# Side-chain edits in a nanobody against an arachnid acylphosphatase

The target was an arachnid acylphosphatase, or possibly one domain of it. The modelled site comprised a helix bearing both charged and nonpolar side chains, together with neighbouring strands and loops.

Target sequence: MYTSTAISSASTYHVSSISSSSPINRVLVQIDFEVFGDFSGVYFTKYAKEMSEKLGLKGWVMLSRRGTVIGQIQGEKEKIDEMALWLRLQGSPGSRIEHANFTNWQIIDSITYRNFSIRF

Starting nanobody (VHH) sequence: QLQLQESGPGLVKPSETLSLTCTVSGGPLLGVFTTLGWIRQPPGKGLEWIGHISDSLITHYEPSLENRVTISVDTSKNQFSLKLSSVTAADTAVYYCARFSILLSEFHRGQGTLVTVSS

The two are predicted to dock like this:
């Protein structure tokens, strides 16, 4: 049964019903990123892999030749939002993040990476 | 140009509720892939993420604060707010509101407001 959401009055539709795990409600996204800052000795790619795996994201990350952290992530929109915030604002302990660029976003029909990997 | 401004009381008594509002000007509060958040910096420490709300109105809170924090939006006033209940001296910090747009790769933060929890 369809019920209203909280938009106007907290409709239980955000239910919550929550059935929020329904496949129909999932939006899968792919986005590229490049993170600028100081990443010397802070294991940024390892922490990024761990965070991505925690969020159920697939893709890859690497340290670029110019010293930036680049990669591509695929997954549910809300989890992509979480990872993007982590990349921009937190990062690995001791990292200093100056900014992050997110490009080439797109809605995708299915996840095409089998895992999340660190590239070299 | 988009700007964020925090407002609210600078002094809160222990056990009461800290309540702040962020007013966004120069642009819309929400858009696709937009996140609104609250962060704080306790004296002498680094920035701590408190929580955020997505453009789909889904909230995410730092687990240690989850039971005490509420973030809400008021699109009609182009504002969003923070409520943190049962405060202690450990909640004394400079509080910043923030807006992140993934599609534009833009991060905006307010100038911050000091909130002191003291008898």
């Amino acid at each position: 049964m369809y019920t209203s959401t909280a938009i106007s009055s907290a409709s239980t539709y955000h239910v919550s019903s929550i059935s929020s795990s329904s496949p129909i409600n999932r939006v899968l996204v792919q986005i590229d990123f490049e993170v600028f800052g100081d990443f010397s000795g802070v294991y940024f790619t390892k922490y990024a892999k761990e965070m991505s795996e925690k969020l159920g994201l697939k893709g890859w990350v690497m340290l670029s030749r110019r010293g930036t952290v680049i990669g591509q992530i695929q997954g549910e929109k809300e989890k992509i939002d979480e990872m993007a915030l982590w990349l921009r604002l937190q990062g690995s302990p001791g990292s200093r993040i100056e900014h992050a660029n997110f490009t080439n976003w797109q809605i995708i029909d299915s996840i095409t990476y089998r895992n999340f990997s660190i590239r070299f | 140009q988009l700007q964020l401004q925090e407002s609210g009381p600078g002094l809160v008594k222990p056990s009461e509720t800290l309540s702040l509002t962020c007013t966004v000007s120069g642009g819309p509060l929400l858009g696709v892939f937009t996140t609104l958040g609250w962060i704080r910096q306790p004296p002498g420490k680094g920035l701590e993420w408190i929580g955020h709300i997505s453009d789909s109105l889904i909230t995410h809170y730092e687990p240690s604060l989850e039971n005490r924090v509420t973030i809400s939006v008021d699109t009609s006033k182009n504002q969003f707010s923070l409520k943190l209940s049962s405060v202690t001296a450990a909640d004394t910090a400079v509080y910043y509101c923030a807006r992140f747009s993934i599609l534009l790769s833009e991060f905006h933060r307010g100038q911050g407001t000091l909130v002191t929890v003291s008898s």

Numbering is sequential along each chain and follows no antibody scheme. All structures were generated by a model, and effects on binding were predicted from them rather than measured. Each design was made by editing the best binder so far, called the baseline, and was compared with it.

## p.Thr35Ile

Binder Thr35, in CDR1, rested against target Leu85. Isoleucine was strongly favored by the calculation and entered the baseline. It touched both Asp81 and Leu85 on the target helix, in a shifted pose that cost binder Ser54 its hydrogen bond to target Glu78. The larger, nonpolar side chain probably covered the helix more fully.

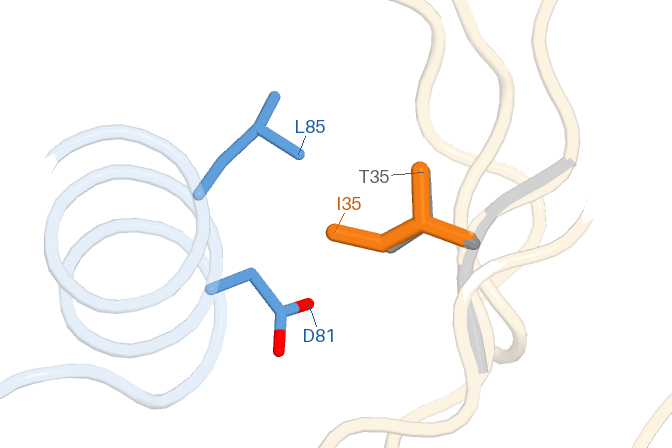
p.Thr35Ile, with the old binder laid onto the new pose, showing the old side chain in gray, the new in orange, and target Asp81 and Leu85 in blue. Here and below, any dashes link polar atoms that lie close in one sampled model; only those that persist from model to model count as bonds in the text.

## p.Phe100Asp

In CDR3, binder Phe100 lay across target Ala84, Leu85 and Arg88. Predicted binding was greatly reduced with aspartate. The pose shifted, and a salt bridge to target Arg88 replaced the ring's contacts, apparently a poor return for the lost hydrophobic packing.

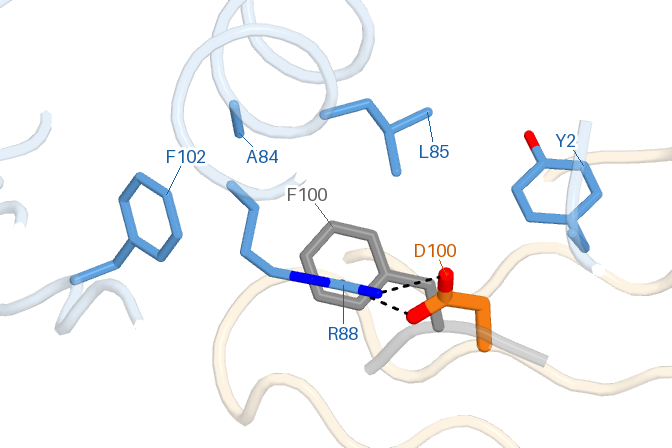
p.Phe100Asp beside target Ala84, Leu85, Arg88 and Phe102.

## p.Ser105Val

Binder Ser105, also in CDR3, hydrogen-bonded to the target backbone at Ala100. The valine design was far less likely to bind, by the model. It could not be placed reliably on the target, perhaps because valine adds bulk and lacks the bonding hydroxyl.

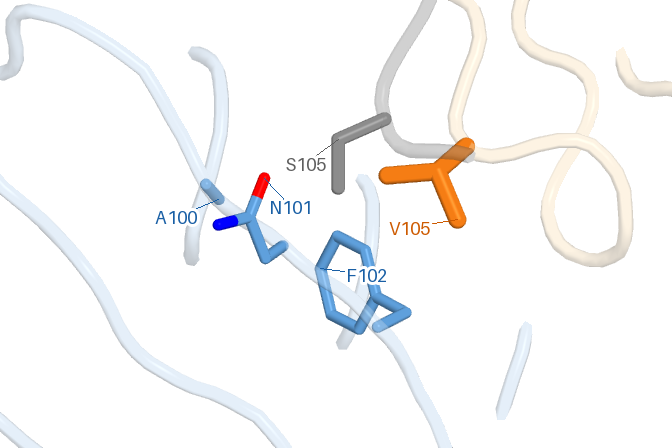
p.Ser105Val with target Ala100, Asn101 and Phe102.

## p.Ile35Val

The baseline's Ile35 contacted target Asp81 and Leu85. Valine was inferior by the score. It reached the same residues in a shifted pose, but with one carbon fewer it probably filled the space less well.

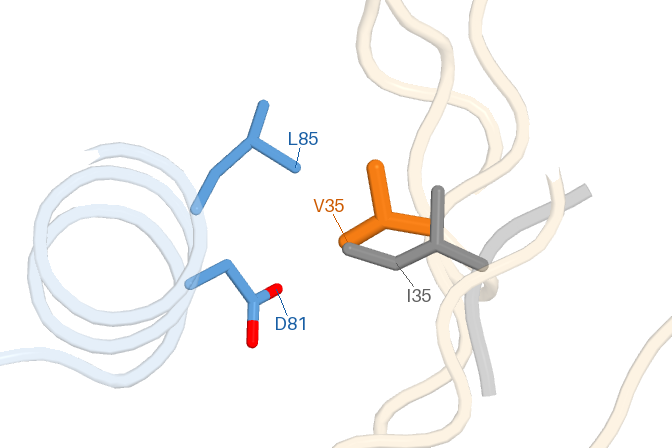
p.Ile35Val next to target Asp81 and Leu85.

## p.Ile35Ala

This edit cut binder Ile35, which spanned target Asp81 and Leu85, back to a methyl group. The calculation strongly disfavored it. The pose moved and alanine kept only the Leu85 contact. Together with valine, this suggested that nonpolar volume mattered here.

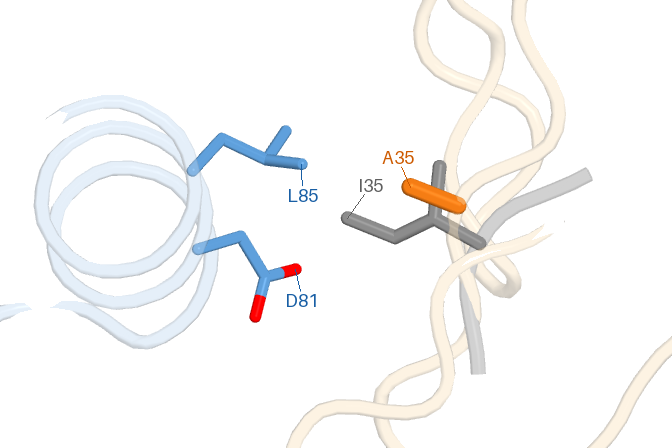
p.Ile35Ala with target Asp81 and Leu85.

## p.Ile35Leu + p.Ile58Val

Binder Ile35 sat against target Asp81 and Leu85, and Ile58 of CDR2 against target Glu78. Predicted binding was improved, and both edits were carried forward. Leu35 retained the same partners, while Val58 touched target Ser22 as well as Glu78. A better steric fit was plausible, but neither edit was tested alone, so neither could be credited.

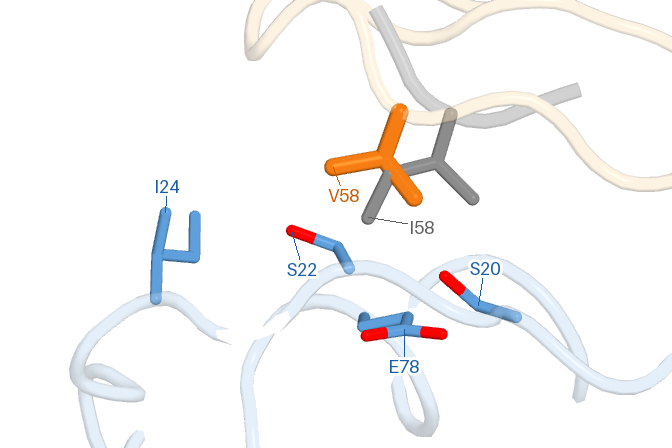
p.Ile58Val among target Ser20, Ser22, Ile24 and Glu78.

## p.Phe33Met

In CDR1, binder Phe33 met target Val29, Lys77 and Trp105. The methionine design was superior by the score and became the baseline. Met33 kept the latter two partners, and in the shifted pose binder Ser105 gained contact with target Asn101. A flexible side chain may have let the loops settle better than the rigid ring allowed.

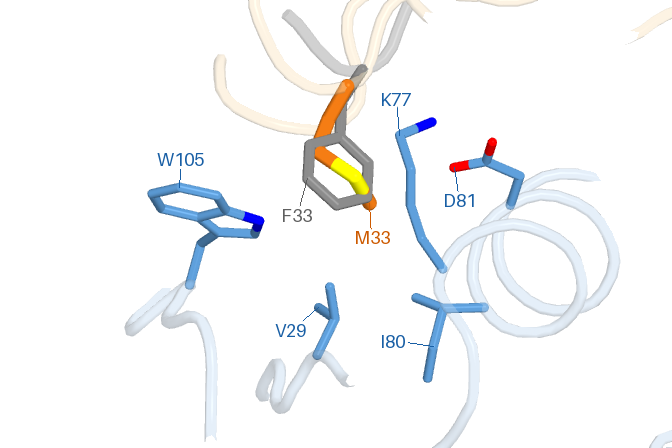
p.Phe33Met with target Val29, Lys77, Ile80, Asp81 and Trp105.

## p.Asp55Tyr + p.Tyr61Ala

Binder Asp55, in CDR2, formed a salt bridge with target Lys77 while lying near the like-charged target Asp81; binder Tyr61 had no consistent target contact. The pair of edits sharply reduced predicted binding. Neither new residue engaged the target steadily, and the pose shifted. Losing the salt bridge was a likely cause, although removing Tyr61 could also have unsettled the loop.

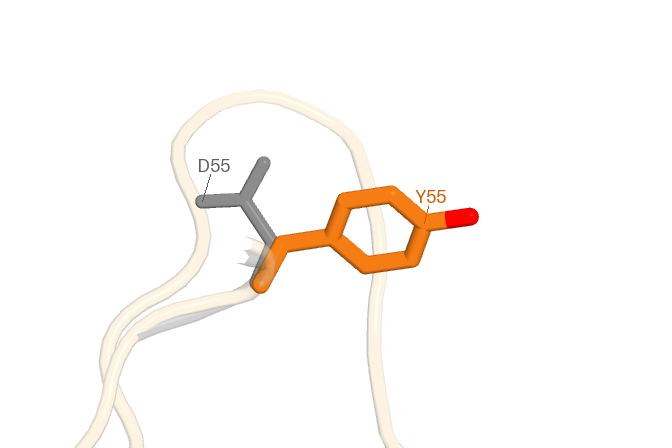
p.Asp55Tyr, with the old binder laid onto the new pose and no target residue near enough to draw.

## p.His60Phe

Binder His60, in CDR2, touched and hydrogen-bonded to target Glu82. Predicted binding was essentially unchanged with phenylalanine, so the baseline stood. In a shifted pose, the ring lay against target Ile18 and Glu82, where added packing may have offset the lost bond.

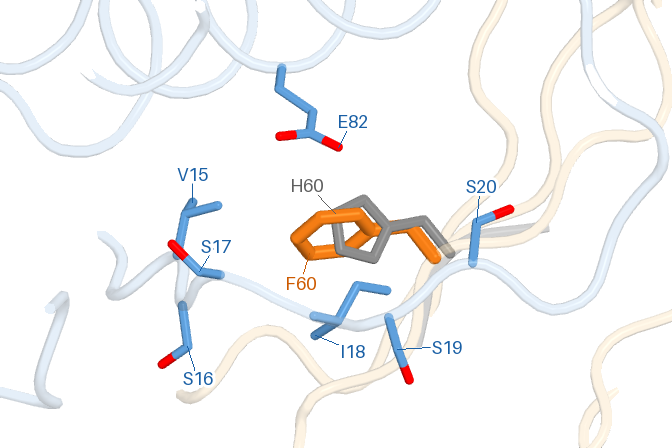
p.His60Phe near target Val15 through Ser20 and Glu82.

## p.Val32Ile

Binder Val32, in CDR1, leaned on target Trp105. The calculation had no clear preference for isoleucine, and valine was retained. The pose shifted, but the extra carbon found no new partner, which probably explained the tie.

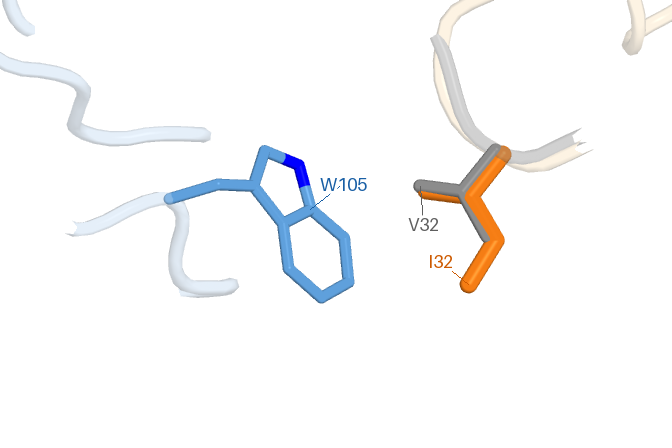
p.Val32Ile beside target Trp105, with the old binder laid onto the new pose.

## p.Ser105Asp

In this baseline, binder Ser105 touched target Asn101 and hydrogen-bonded to the backbone of target Phe102. Aspartate was far inferior by the score. The binder adopted a different pose, with Asp105 forming a salt bridge to target Arg88. That ion pair apparently could not substitute for serine's hold on the strand.

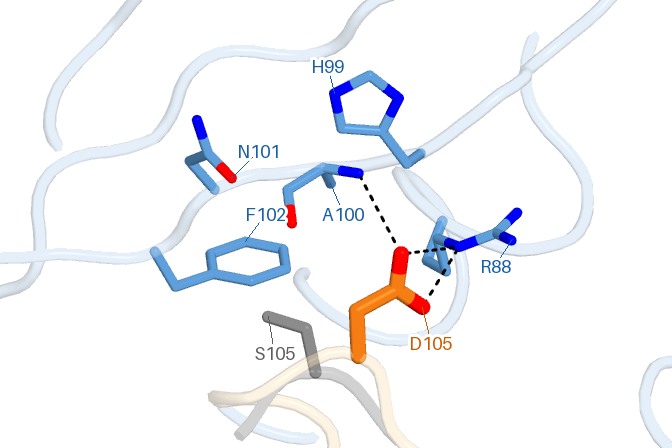
p.Ser105Asp with target Arg88 and His99 through Phe102.

## p.His60Glu

This edit put an acid in place of binder His60, the hydrogen-bond partner of target Glu82. By the model, the design was less likely to bind. Glu60 contacted target Ile18, Ser20 and Glu82, bringing two negative charges together. Their repulsion probably outweighed new backbone hydrogen bonds between the binder framework and target His14.

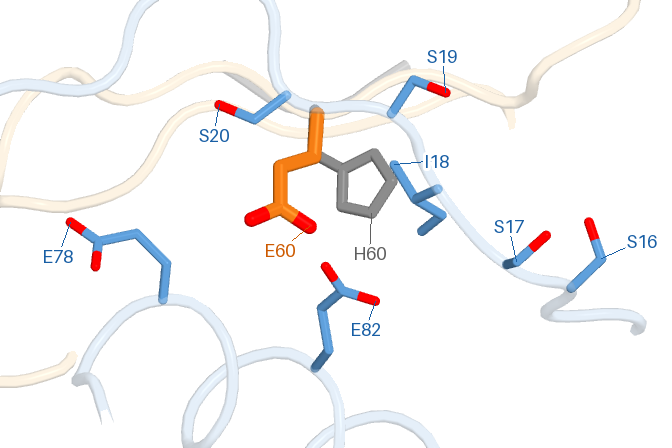
p.His60Glu near target Ser16 through Ser20, Glu78 and Glu82.

## p.Ser56Gln + p.Val58Arg

In CDR2, binder Ser56 only grazed target Asn25 and Lys77, while binder Val58 rested on target Glu78. The design was comparable to the baseline by the score and was not adopted. Gln56 packed against target Lys77, and Arg58 formed a salt bridge with target Glu78 but also approached target Arg26. Attraction and repulsion may have cancelled.

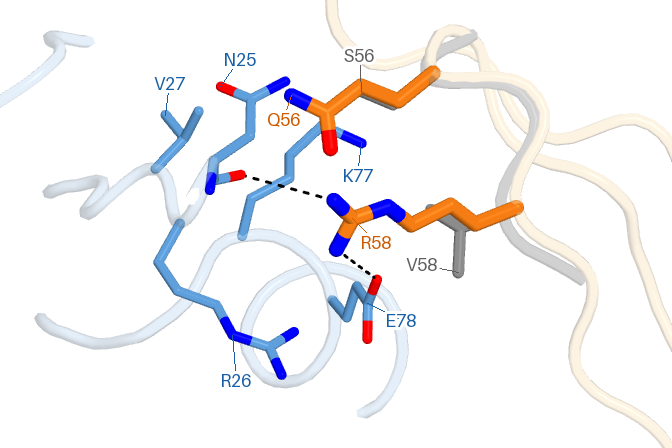
p.Ser56Gln + p.Val58Arg with target Asn25, Arg26, Lys77 and Glu78, the old binder laid onto the new pose.

## p.His60Val

Binder His60, bonded to target Glu82, was exchanged for a smaller, nonpolar residue. Predicted binding stayed about the same, and histidine was kept. Val60 still touched target Glu82 in a shifted pose. As with phenylalanine, the result suggested that the hydrogen bond was dispensable.

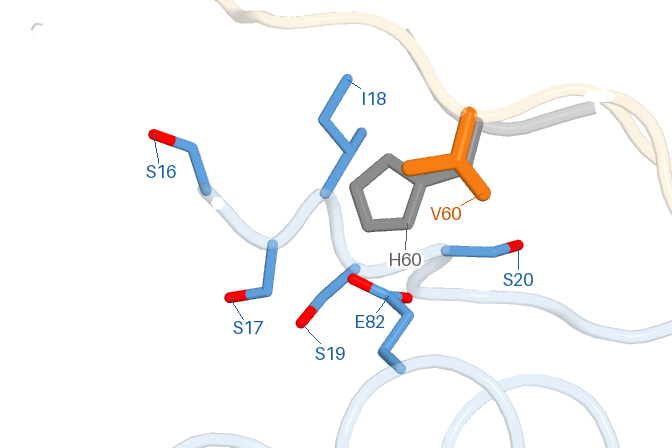
p.His60Val beside target Ser16 through Ser20 and Glu82.

## p.Ser105Arg

A long, cationic side chain replaced binder Ser105, which adjoined target Asn101 and bonded to the target Phe102 backbone. The edit was heavily disfavored by the calculation. No dependable pose emerged; arginine was probably too large for so close an approach to the strand.

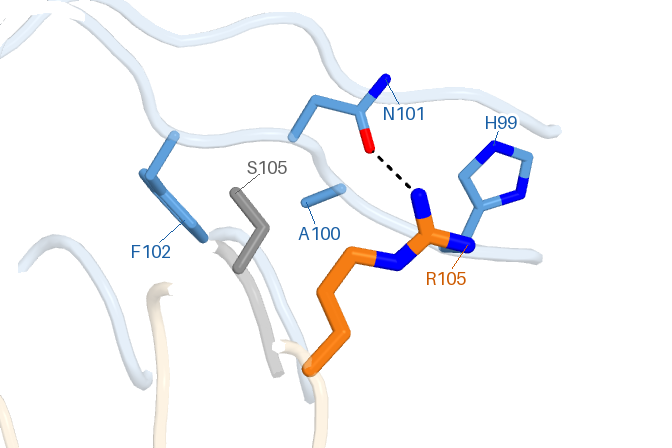
p.Ser105Arg with target His99 through Phe102.

## p.Leu35Lys

Binder Leu35 covered target Asp81 and Leu85. With lysine, the model judged binding much less likely. The binder's placement was uncertain, so no contacts could be assigned. Burying a charge against target Leu85 presumably cost more than any attraction to the nearby aspartate could repay.

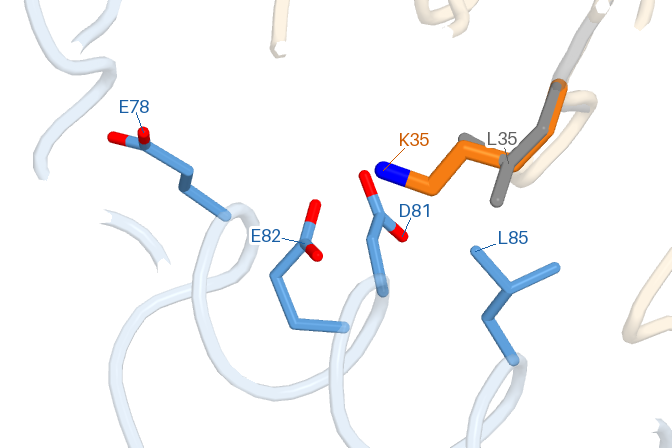
p.Leu35Lys laid onto the earlier design's pose, with target Glu78, Asp81, Glu82 and Leu85.

## p.Phe33Met + p.Thr35Leu + p.Ile58Val

The best design overall differed from the start by these three edits. It was far superior to the start by the score, and its interface was predicted with confidence.

Final sequence: QLQLQESGPGLVKPSETLSLTCTVSGGPLLGVMTLLGWIRQPPGKGLEWIGHISDSLVTHYEPSLENRVTISVDTSKNQFSLKLSSVTAADTAVYYCARFSILLSEFHRGQGTLVTVSS

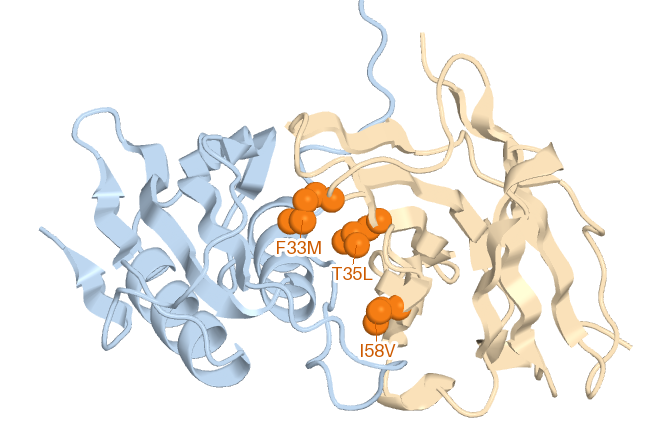
The whole final complex, with the target in pale blue, the binder in pale orange and the side chains that differ from the start as orange spheres.

## What the predictions favored against this target

The predictions favored nonpolar cover for the target helix around Leu85. Binder position 35 did best with a large aliphatic residue, isoleucine or leucine, the latter introduced only alongside Val58. Phenylalanine at binder position 100 covered target Ala84, Leu85 and Arg88, and methionine was preferred to phenylalanine at position 33, beside target Lys77 and Trp105. Binder Trp49, Ile102, Leu103 and Phe107 extended this hydrophobic surface but were not varied.

Among polar residues, the calculation favored keeping binder Ser105, small and hydrogen-bonded to the target strand, over every replacement tried. Binder Asp55, paired with target Lys77, also seemed worth keeping, although that evidence came from a double edit. Binder positions 32, 56, 58 and 60 appeared more tolerant.

The predictions argued against small, polar or charged side chains at binder position 35, and against an acid at position 60, facing target Glu82. They also argued against trading hydrophobic packing or a backbone hydrogen bond for a salt bridge to target Arg88.